Researcher: The target is GTP cyclohydrolase 1 from Brucella suis biovar 1.

Target sequence: MDARILQDNDDTSLPVNQASVTRIHKKPGKAEAEAAVRTLLLWAGEDPDREGLLETPKRVAKAYQELFGGYSESPEEVLGTTFEEVAGYDDMVLVKDISFFSHCEHHMVPIIGKAHVAYLPEGRVVGLSKIARVVDIFARRLQTQESITAQIADSMQRILKPRGVAVMIEAEHMCMAMRSIRKQGSSTITTTFTGDFKEKADQQVRFMTLIRT

Starting binder: DDDDDDERFFKVMLKAQLIFLSFIGGDDDDASVDELVDDYFKDDDDVPKEDVARFLSLFMKYYRAYKRRYQ

The two are predicted to dock like this:
Amino acid sequence: MDARILQDNDDTSLPVNQASVTRIHKKPGKAEAEAAVRTLLLWAGEDPDREGLLETPKRVAKAYQELFGGYSESPEEVLGTTFEEVAGYDDMVLVKDISFFSHCEHHMVPIIGKAHVAYLPEGRVVGLSKIARVVDIFARRLQTQESITAQIADSMQRILKPRGVAVMIEAEHMCMAMRSIRKQGSSTITTTFTGDFKEKADQQVRFMTLIRT
Amino acid sequence: DDDDDDERFFKVMLKAQLIFLSFIGGDDDDASVDELVDDYFKDDDDVPKEDVARFLSLFMKYYRAYKRRYQ
């Protein structure tokens, strides 16, 4: 990706907007990522050469590729390459209890929970496994729960163009648990509704009722 | 007091997260929580082993559910 260049020239009447500068960072190699893990172990006061930690930098660097692989994935490719044609079905499609594992952008500690995703198809349906994959794309990034919820709903609305999308996430935030250890197990609920789910309260009630079954 | 509980929880979470990252990056998908915890605990650790195991079990449960969708 390239930085936006704002110097050009022939737009003497237009204000220059510096607020949207896109930053480009070179992706490091695996060895550089492993060295960073070793540095953090030394900083923490550990001996990274002790037997139990010899493979830890390699394992942690590899784990990051797994846990944060959503940055390299596209909801357009997941949802836009296959559509199922169904005769006349136009009621709610709901995939509930989609387990996800994400990380808080503030402290990089886990956000763990379940997503419930529904849409009202406009003549076409998508494979049910594709909906869970879209959840995973956004979950496998540094996140906030509000952003995950909105990003799932917005991508489905944009790509599938259904009559509406409903998303509910219920999750535990380990960064919040860190501040209230005696209150472990608390959860936070976020929702996003589009289209008919946003405009029609009976559709919201149907969605919430079906999640509890 | 609350500050001591927050520090204790922080140490528990960091230990669980270190073990979890080492599990994800390792080759033994079938490793048990008890095995992973035993491999990473020393006699002089001052964090409760049971609390670390509890968080690690939670992390592994959700990670394995995610992985199963791609098998």
């Amino acid at each position: 990706m390239d930085a936006r260049i704002l110097q050009d020239n022939d737009d003497t009447s237009l204000p220059v907007n510096q607020a949207s500068v896109t930053r480009i960072h070179k992706k490091p190699g695996k060895a550089e990522a492993e060295a960073a893990v070793r540095t953090l172990l030394l900083w923490a006061g550990e001996d990274p050469d002790r037997e139990g930690l010899l493979e830890t930098p390699k394992r942690v660097a590899k784990a990051y590729q797994e846990l944060f692989g959503g940055y390299s994935e596209s909801p357009e490719e997941v949802l836009g390459t296959t559509f199922e044609e169904v005769a006349g079905y136009d009621d709610m499609v709901l995939v509930k209890d989609i387990s996800f594992f994400s990380h808080c952008e503030h402290h990089m500690v886990p956000i763990i929970g379940k997503a419930h995703v529904a849409y009202l198809p406009e003549g076409r349906v998508v494979g049910l496994s594709k909906i869970a994959r879209v959840v995973d794309i956004f979950a496998r990034r540094l996140q906030t729960q509000e952003s995950i919820t909105a990003q799932i709903a917005d991508s489905m609305q944009r790509i599938l163009k259904p009559r509406g999308v409903a998303v509910m996430i219920e999750a535990e935030h380990m960064c919040m648990a860190m501040r209230s250890i005696r209150k472990q197990g608390s959860s936070t609920i976020t929702t996003t509704f589009t289209g008919d789910f946003k405009e029609k309260a009976d559709q919201q009630v149907r969605f919430m009722t079906l999640i509890r079954t | 007091d609350d500050d001591d509980d927050d520090e204790r929880f922080f140490k528990v979470m960091l230990k669980a997260q270190l073990i979890f990252l080492s599990f994800i990056g390792g080759d033994d998908d079938d490793a048990s929580v008890d095995e992973l915890v035993d491999d990473y605990f020393k006699d002089d650790d001052d964090v409760p082993k049971e609390d670390v195991a509890r968080f690690l079990s939670l992390f592994m449960k959700y990670y394995r559910a995610y992985k199963r969708r791609y098998q």

Modeller: All structures and effects here are computed, from predictions of the binding interface, rather than measured.

Researcher: What do the binder mutations D2E and G26M do?

Modeller: Predicted affinity is about unchanged, so the starting design remains the running best. The binder's M26 reaches target R59, which glycine only grazed, but its D5 loses a salt bridge to target R182. These changes may offset each other.

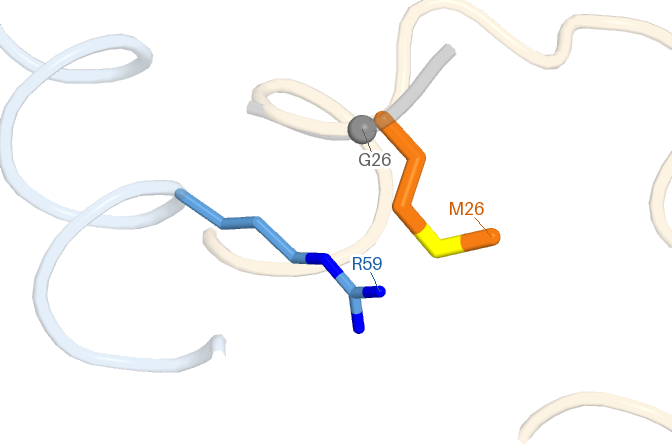
G26M beside target R59, with the old side chain gray, the new one orange and target residues blue. The close-ups each come from a single predicted structure, whose polar contacts are dashed; the description keeps to bonds found in a majority of the models.

Researcher: And G25R, F59D and Y66L?

Modeller: Predicted binding is far weaker, and no reliable bound arrangement emerges. The binder's F59 had rested against target F101, P110, I112 and M174, a nonpolar patch ill suited to a charge, while its Y66 had hydrogen-bonded to target E66 and R140. Any of the mutations could be responsible.

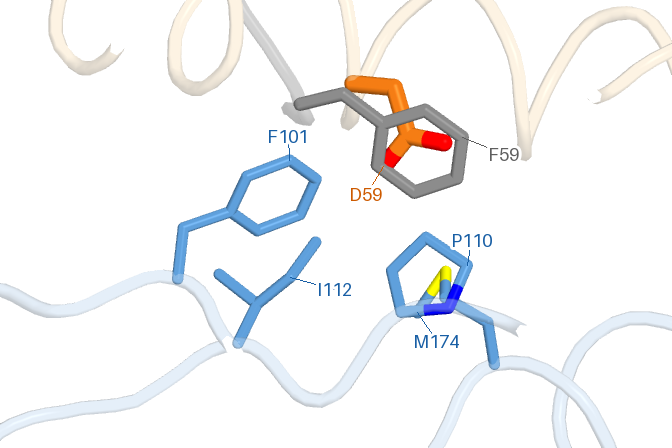
F59D with target F101, P110, I112 and M174.

Researcher: What about D5W with F59Q?

Modeller: The pair is predicted to be harmless, but no improvement. The binder's Q59 keeps only target P110 and I112 from that patch, and its W5 trades target R182 for R179. New contacts from the binder's first helix to target W43 and E46 may compensate.

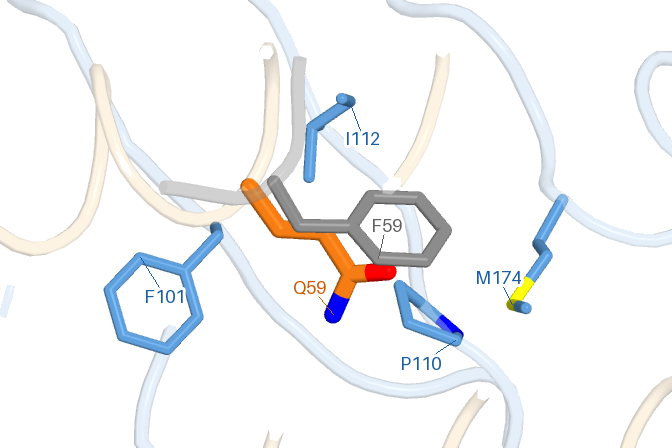
F59Q with target F101, P110, I112 and M174.

Researcher: How do K42R and Y66W fare?

Modeller: Predicted affinity is higher, and this candidate becomes the running best. In the binder's third helix, W66 gives up tyrosine's hydrogen bonds but makes one to target D136 and spreads across target E66, F100, F101 and R140. Tryptophan's broad ring and NH plausibly suit this mixed aromatic and charged surface. The binder's R42 keeps the salt bridge to target E46 and also leans on R50, so either mutation may contribute.

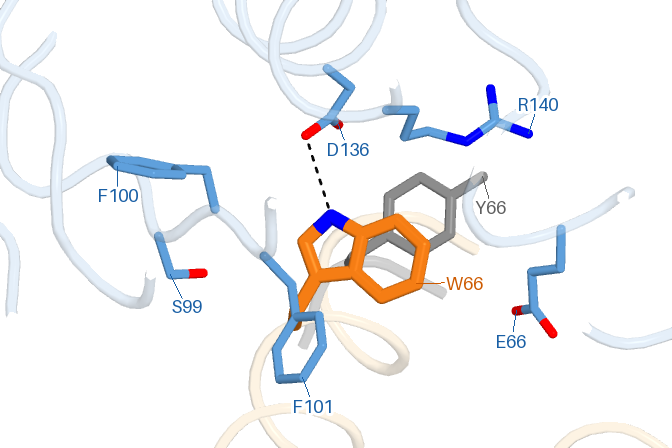
Y66W with target E66, S99, F100, F101, D136 and R140.

Researcher: What happens with F9H, G25Q and F59Y?

Modeller: They are predicted to diminish binding sharply. The binder's H9 and Q25 add hydrogen bonds to the target's R179 backbone and E66, respectively. However, its Y59 loses target M178, and its Y63 and K67 no longer nestle against target E66. The new bonds perhaps come at the expense of the third helix's fit.

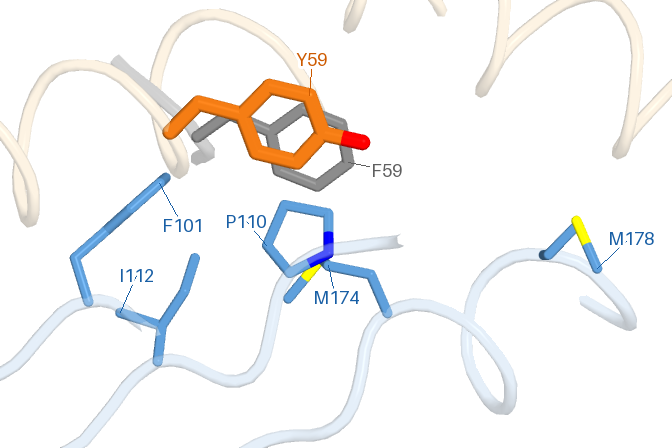
F59Y with target F101, P110, I112, M174 and M178.

Researcher: And S22D, R42A and L58F?

Modeller: The predicted effect is negative. The binder's D22 gains a salt bridge to target R59 and a hydrogen bond to T56, and its F58 reaches target I112 and M174. Its A42, though, loses target E46 and R50, which may outweigh those gains.

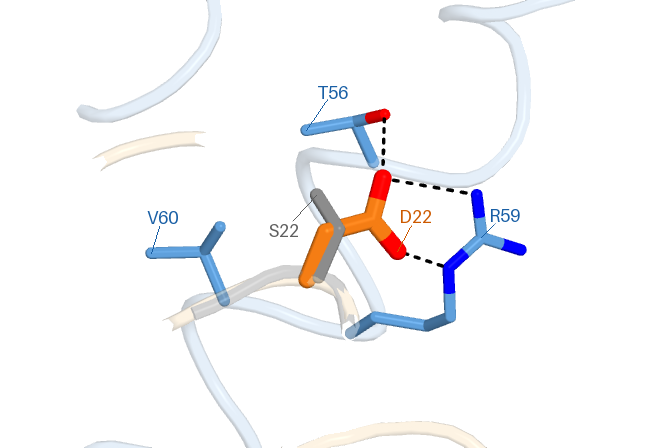
S22D with target T56, R59 and V60.

Researcher: What about F9D with Y63V?

Modeller: Predicted binding is weaker. The binder's Y63 had touched target E66, L67 and F101 and hydrogen-bonded to E66. Valine, short and without a hydroxyl, keeps only F101. The binder's D9 also largely lets go of target C175, M178 and R179, so the cause is uncertain.

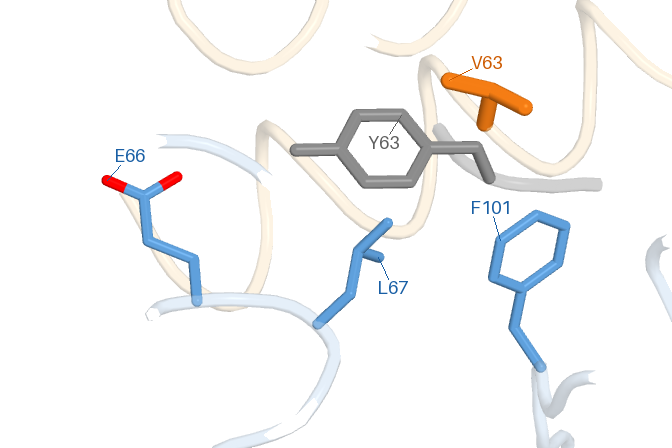
Y63V with target E66, L67 and F101.

Researcher: How about G26A and F59M?

Modeller: Predicted affinity is lower. The binder's A26 touches target R59, but its M59 retains only target P110, losing M174 and M178. A flexible chain may fill this space less well than the ring.

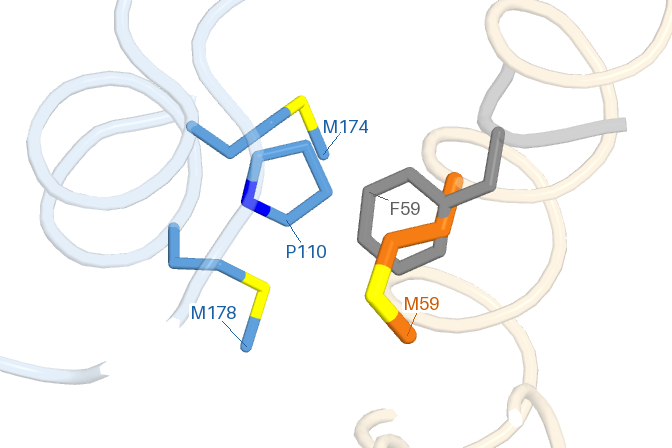
F59M with target P110, M174 and M178.

Researcher: What do I24Q, Y40R and F55E do?

Modeller: They are predicted to be very harmful, and the binder shifts on the target. Its Q24 loses target A63, and its E55 withdraws from the nonpolar target A177 and M178. In the second helix, R40 gives up target L53 and T56 and brings positive charge near target R59. Both lost nonpolar contact and repulsion could matter.

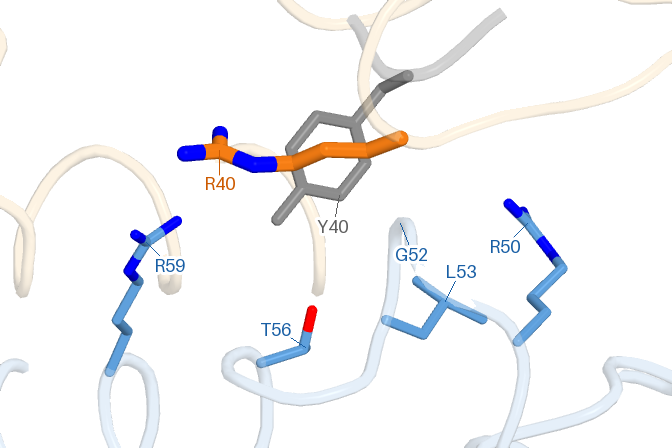
Y40R with target R50, G52, L53, T56 and R59.

Researcher: And F55L with W66F?

Modeller: This candidate is predicted to diminish binding. The binder's F66 loses tryptophan's broad contact and cannot hydrogen-bond to target D136, suggesting that a ring alone is insufficient. Its L55 also moves from target A177 and M178 to I181, which may share the blame.

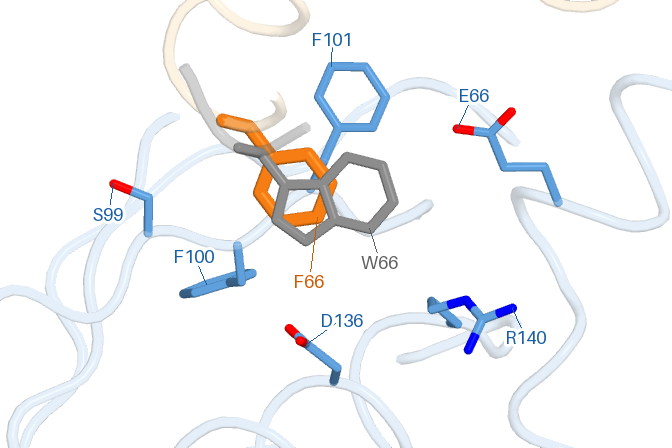
W66F with target E66, S99, F100, F101, D136 and R140.

Researcher: What about F9E, D44V and Y62G?

Modeller: Predicted binding is stronger, making this the running best. The binder's V44 meets target R50, where aspartate had no lasting contact. Yet its E9 keeps only target M178, and its G62 nearly abandons target F101 and I112. The contacts do not readily explain the gain.

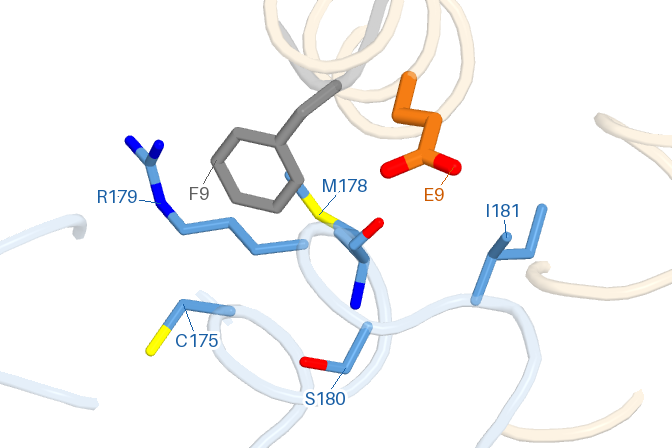
F9E with target C175, M178, R179, S180 and I181.

Researcher: How do F10R, F20L and F55I fare?

Modeller: They are predicted to boost binding, and all carry forward into the running best. The binder's I55 holds target A177 and M178 and adds I181, so its branched shape may suit this nonpolar helical surface. Its L20 keeps target F101, while its R10 leaves target M178. No mutation can be credited alone.

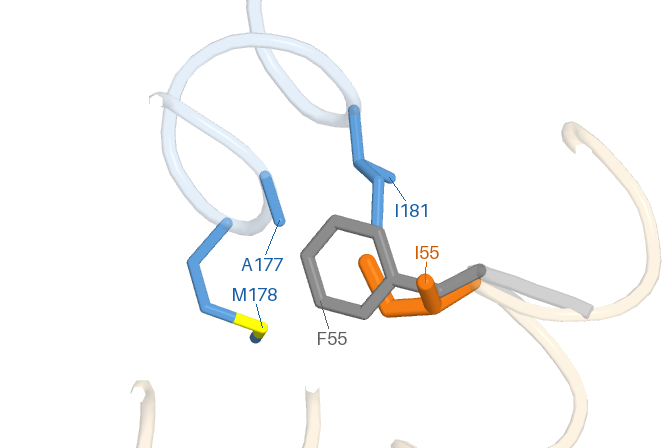
F55I with target A177, M178 and I181.

Researcher: And L20Q, A65V and R69A?

Modeller: Predicted affinity hardly moves, so the running best stays. The binder's Q20 swaps target F101 for P110 and a hydrogen bond to H103, while its V65 still only skims target S99. Its A69 loses the salt bridge to target D136 and the hydrogen bond to the S99 backbone. The binder repositions, and its L14 finds target W43 and A44, possibly compensating.

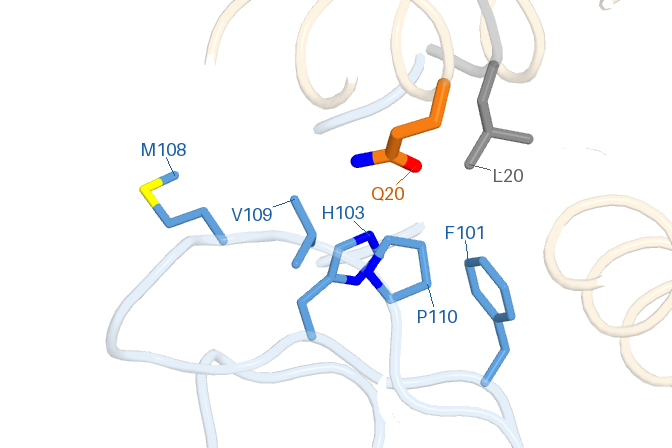
L20Q with target F101, H103, M108, V109 and P110.

Researcher: What happens with E9I, I55F and Y70W?

Modeller: The predicted effect is strongly negative. Restoring the binder's F55 exchanges target A177, M178 and I181 for M174 alone, consistent with isoleucine fitting better. However, its I9 also loses target M178, and its W70 leaves target R140 for R133 while staying by D136.

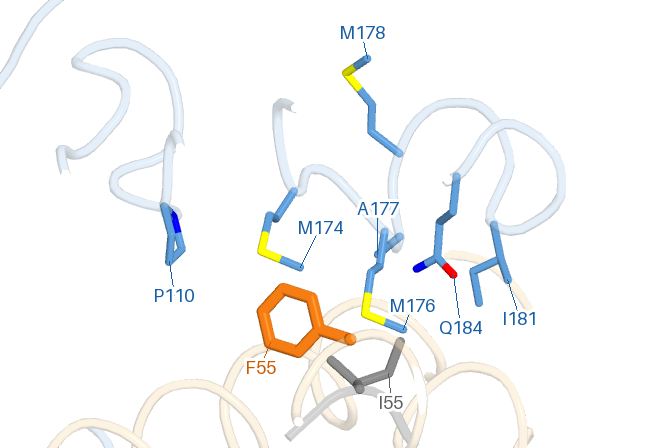
I55F with target P110, M174, M176, A177, M178, I181 and Q184.

Researcher: What about E9Q with M13D?

Modeller: Predicted binding is weaker, although the binder's Q9 hydrogen-bonds to the target's M178 backbone. Its M13 had lain against target V109 and A177, whereas D13 touches only M178. Replacing a nonpolar chain with a short, charged one is a plausible cost.

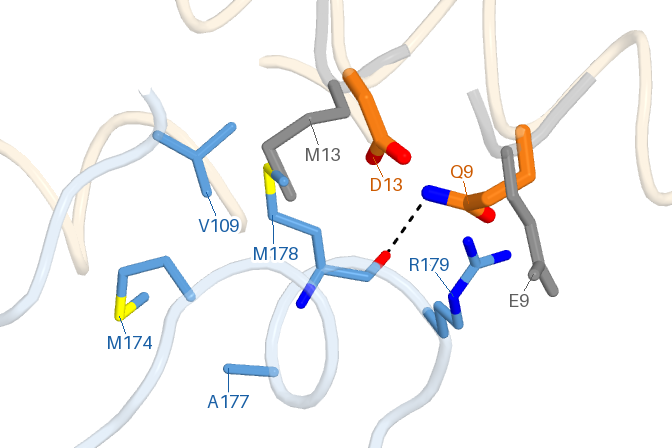
M13D and E9Q with target V109, M174, A177, M178 and R179.

Researcher: And F41L with Y70Q?

Modeller: The predicted effect is about neutral, and neither is kept. Binder position 41 has no lasting target contact either way. The binder's Q70 loses target R140 but hydrogen-bonds to D136, perhaps an even trade.

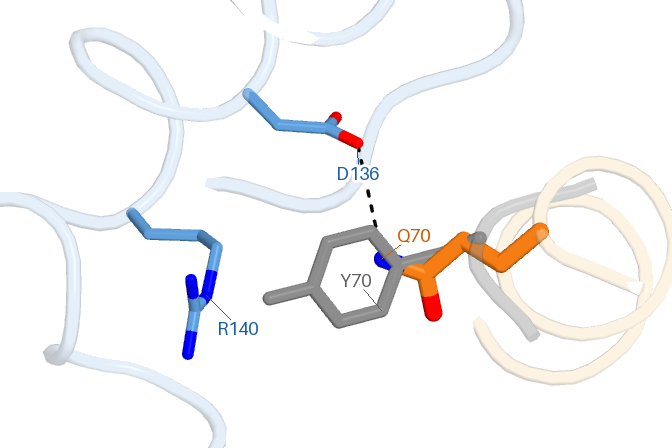
Y70Q with target D136 and R140.

Researcher: Which design is best overall?

Modeller: The one carrying F9E, F10R, F20L, K42R, D44V, F55I, Y62G and Y66W. Its predicted affinity is far higher than the starting design's, and its interface is confidently modelled.

Final binder: DDDDDDERERKVMLKAQLILLSFIGGDDDDASVDELVDDYFRDVDDVPKEDVARILSLFMKGYRAWKRRYQ

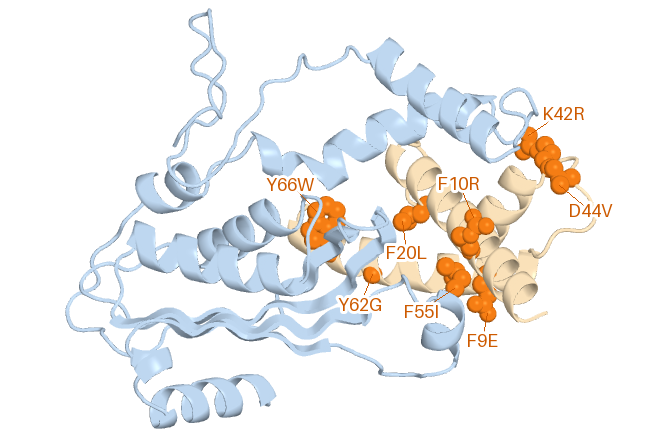
The whole final complex, with the target pale blue, the binder pale orange and side chains that differ from the start as orange spheres.

Researcher: What does this target want from a binder?

Modeller: The predictions favor nonpolar coverage bordered by matched polar groups, though mutations always come in combination, leaving individual roles inferred. The binder's third helix offers isoleucine at 55 to target A177, M178 and I181, and phenylalanine at 59 to target P110 and M174. Tyrosine at 63 and tryptophan at 66 cover target F101 while hydrogen-bonding to target E66 and D136, respectively.

In the first helix, the favored design has nonpolar M13 against target V109 and A177, and L21 and I24 around target A63. Its loop places R42 in a salt bridge with target E51 and V44 against target R50. Binder positions 20, 69 and 70 appear more adaptable, and 10 and 62 need no aromatic ring.

The predictions disfavor charge at binder positions 13, 55 and 59, arginine at 40, and smaller side chains at 42, 63 and 66. Extra hydrogen bonds or salt bridges do not reliably raise predicted affinity when established contacts are lost.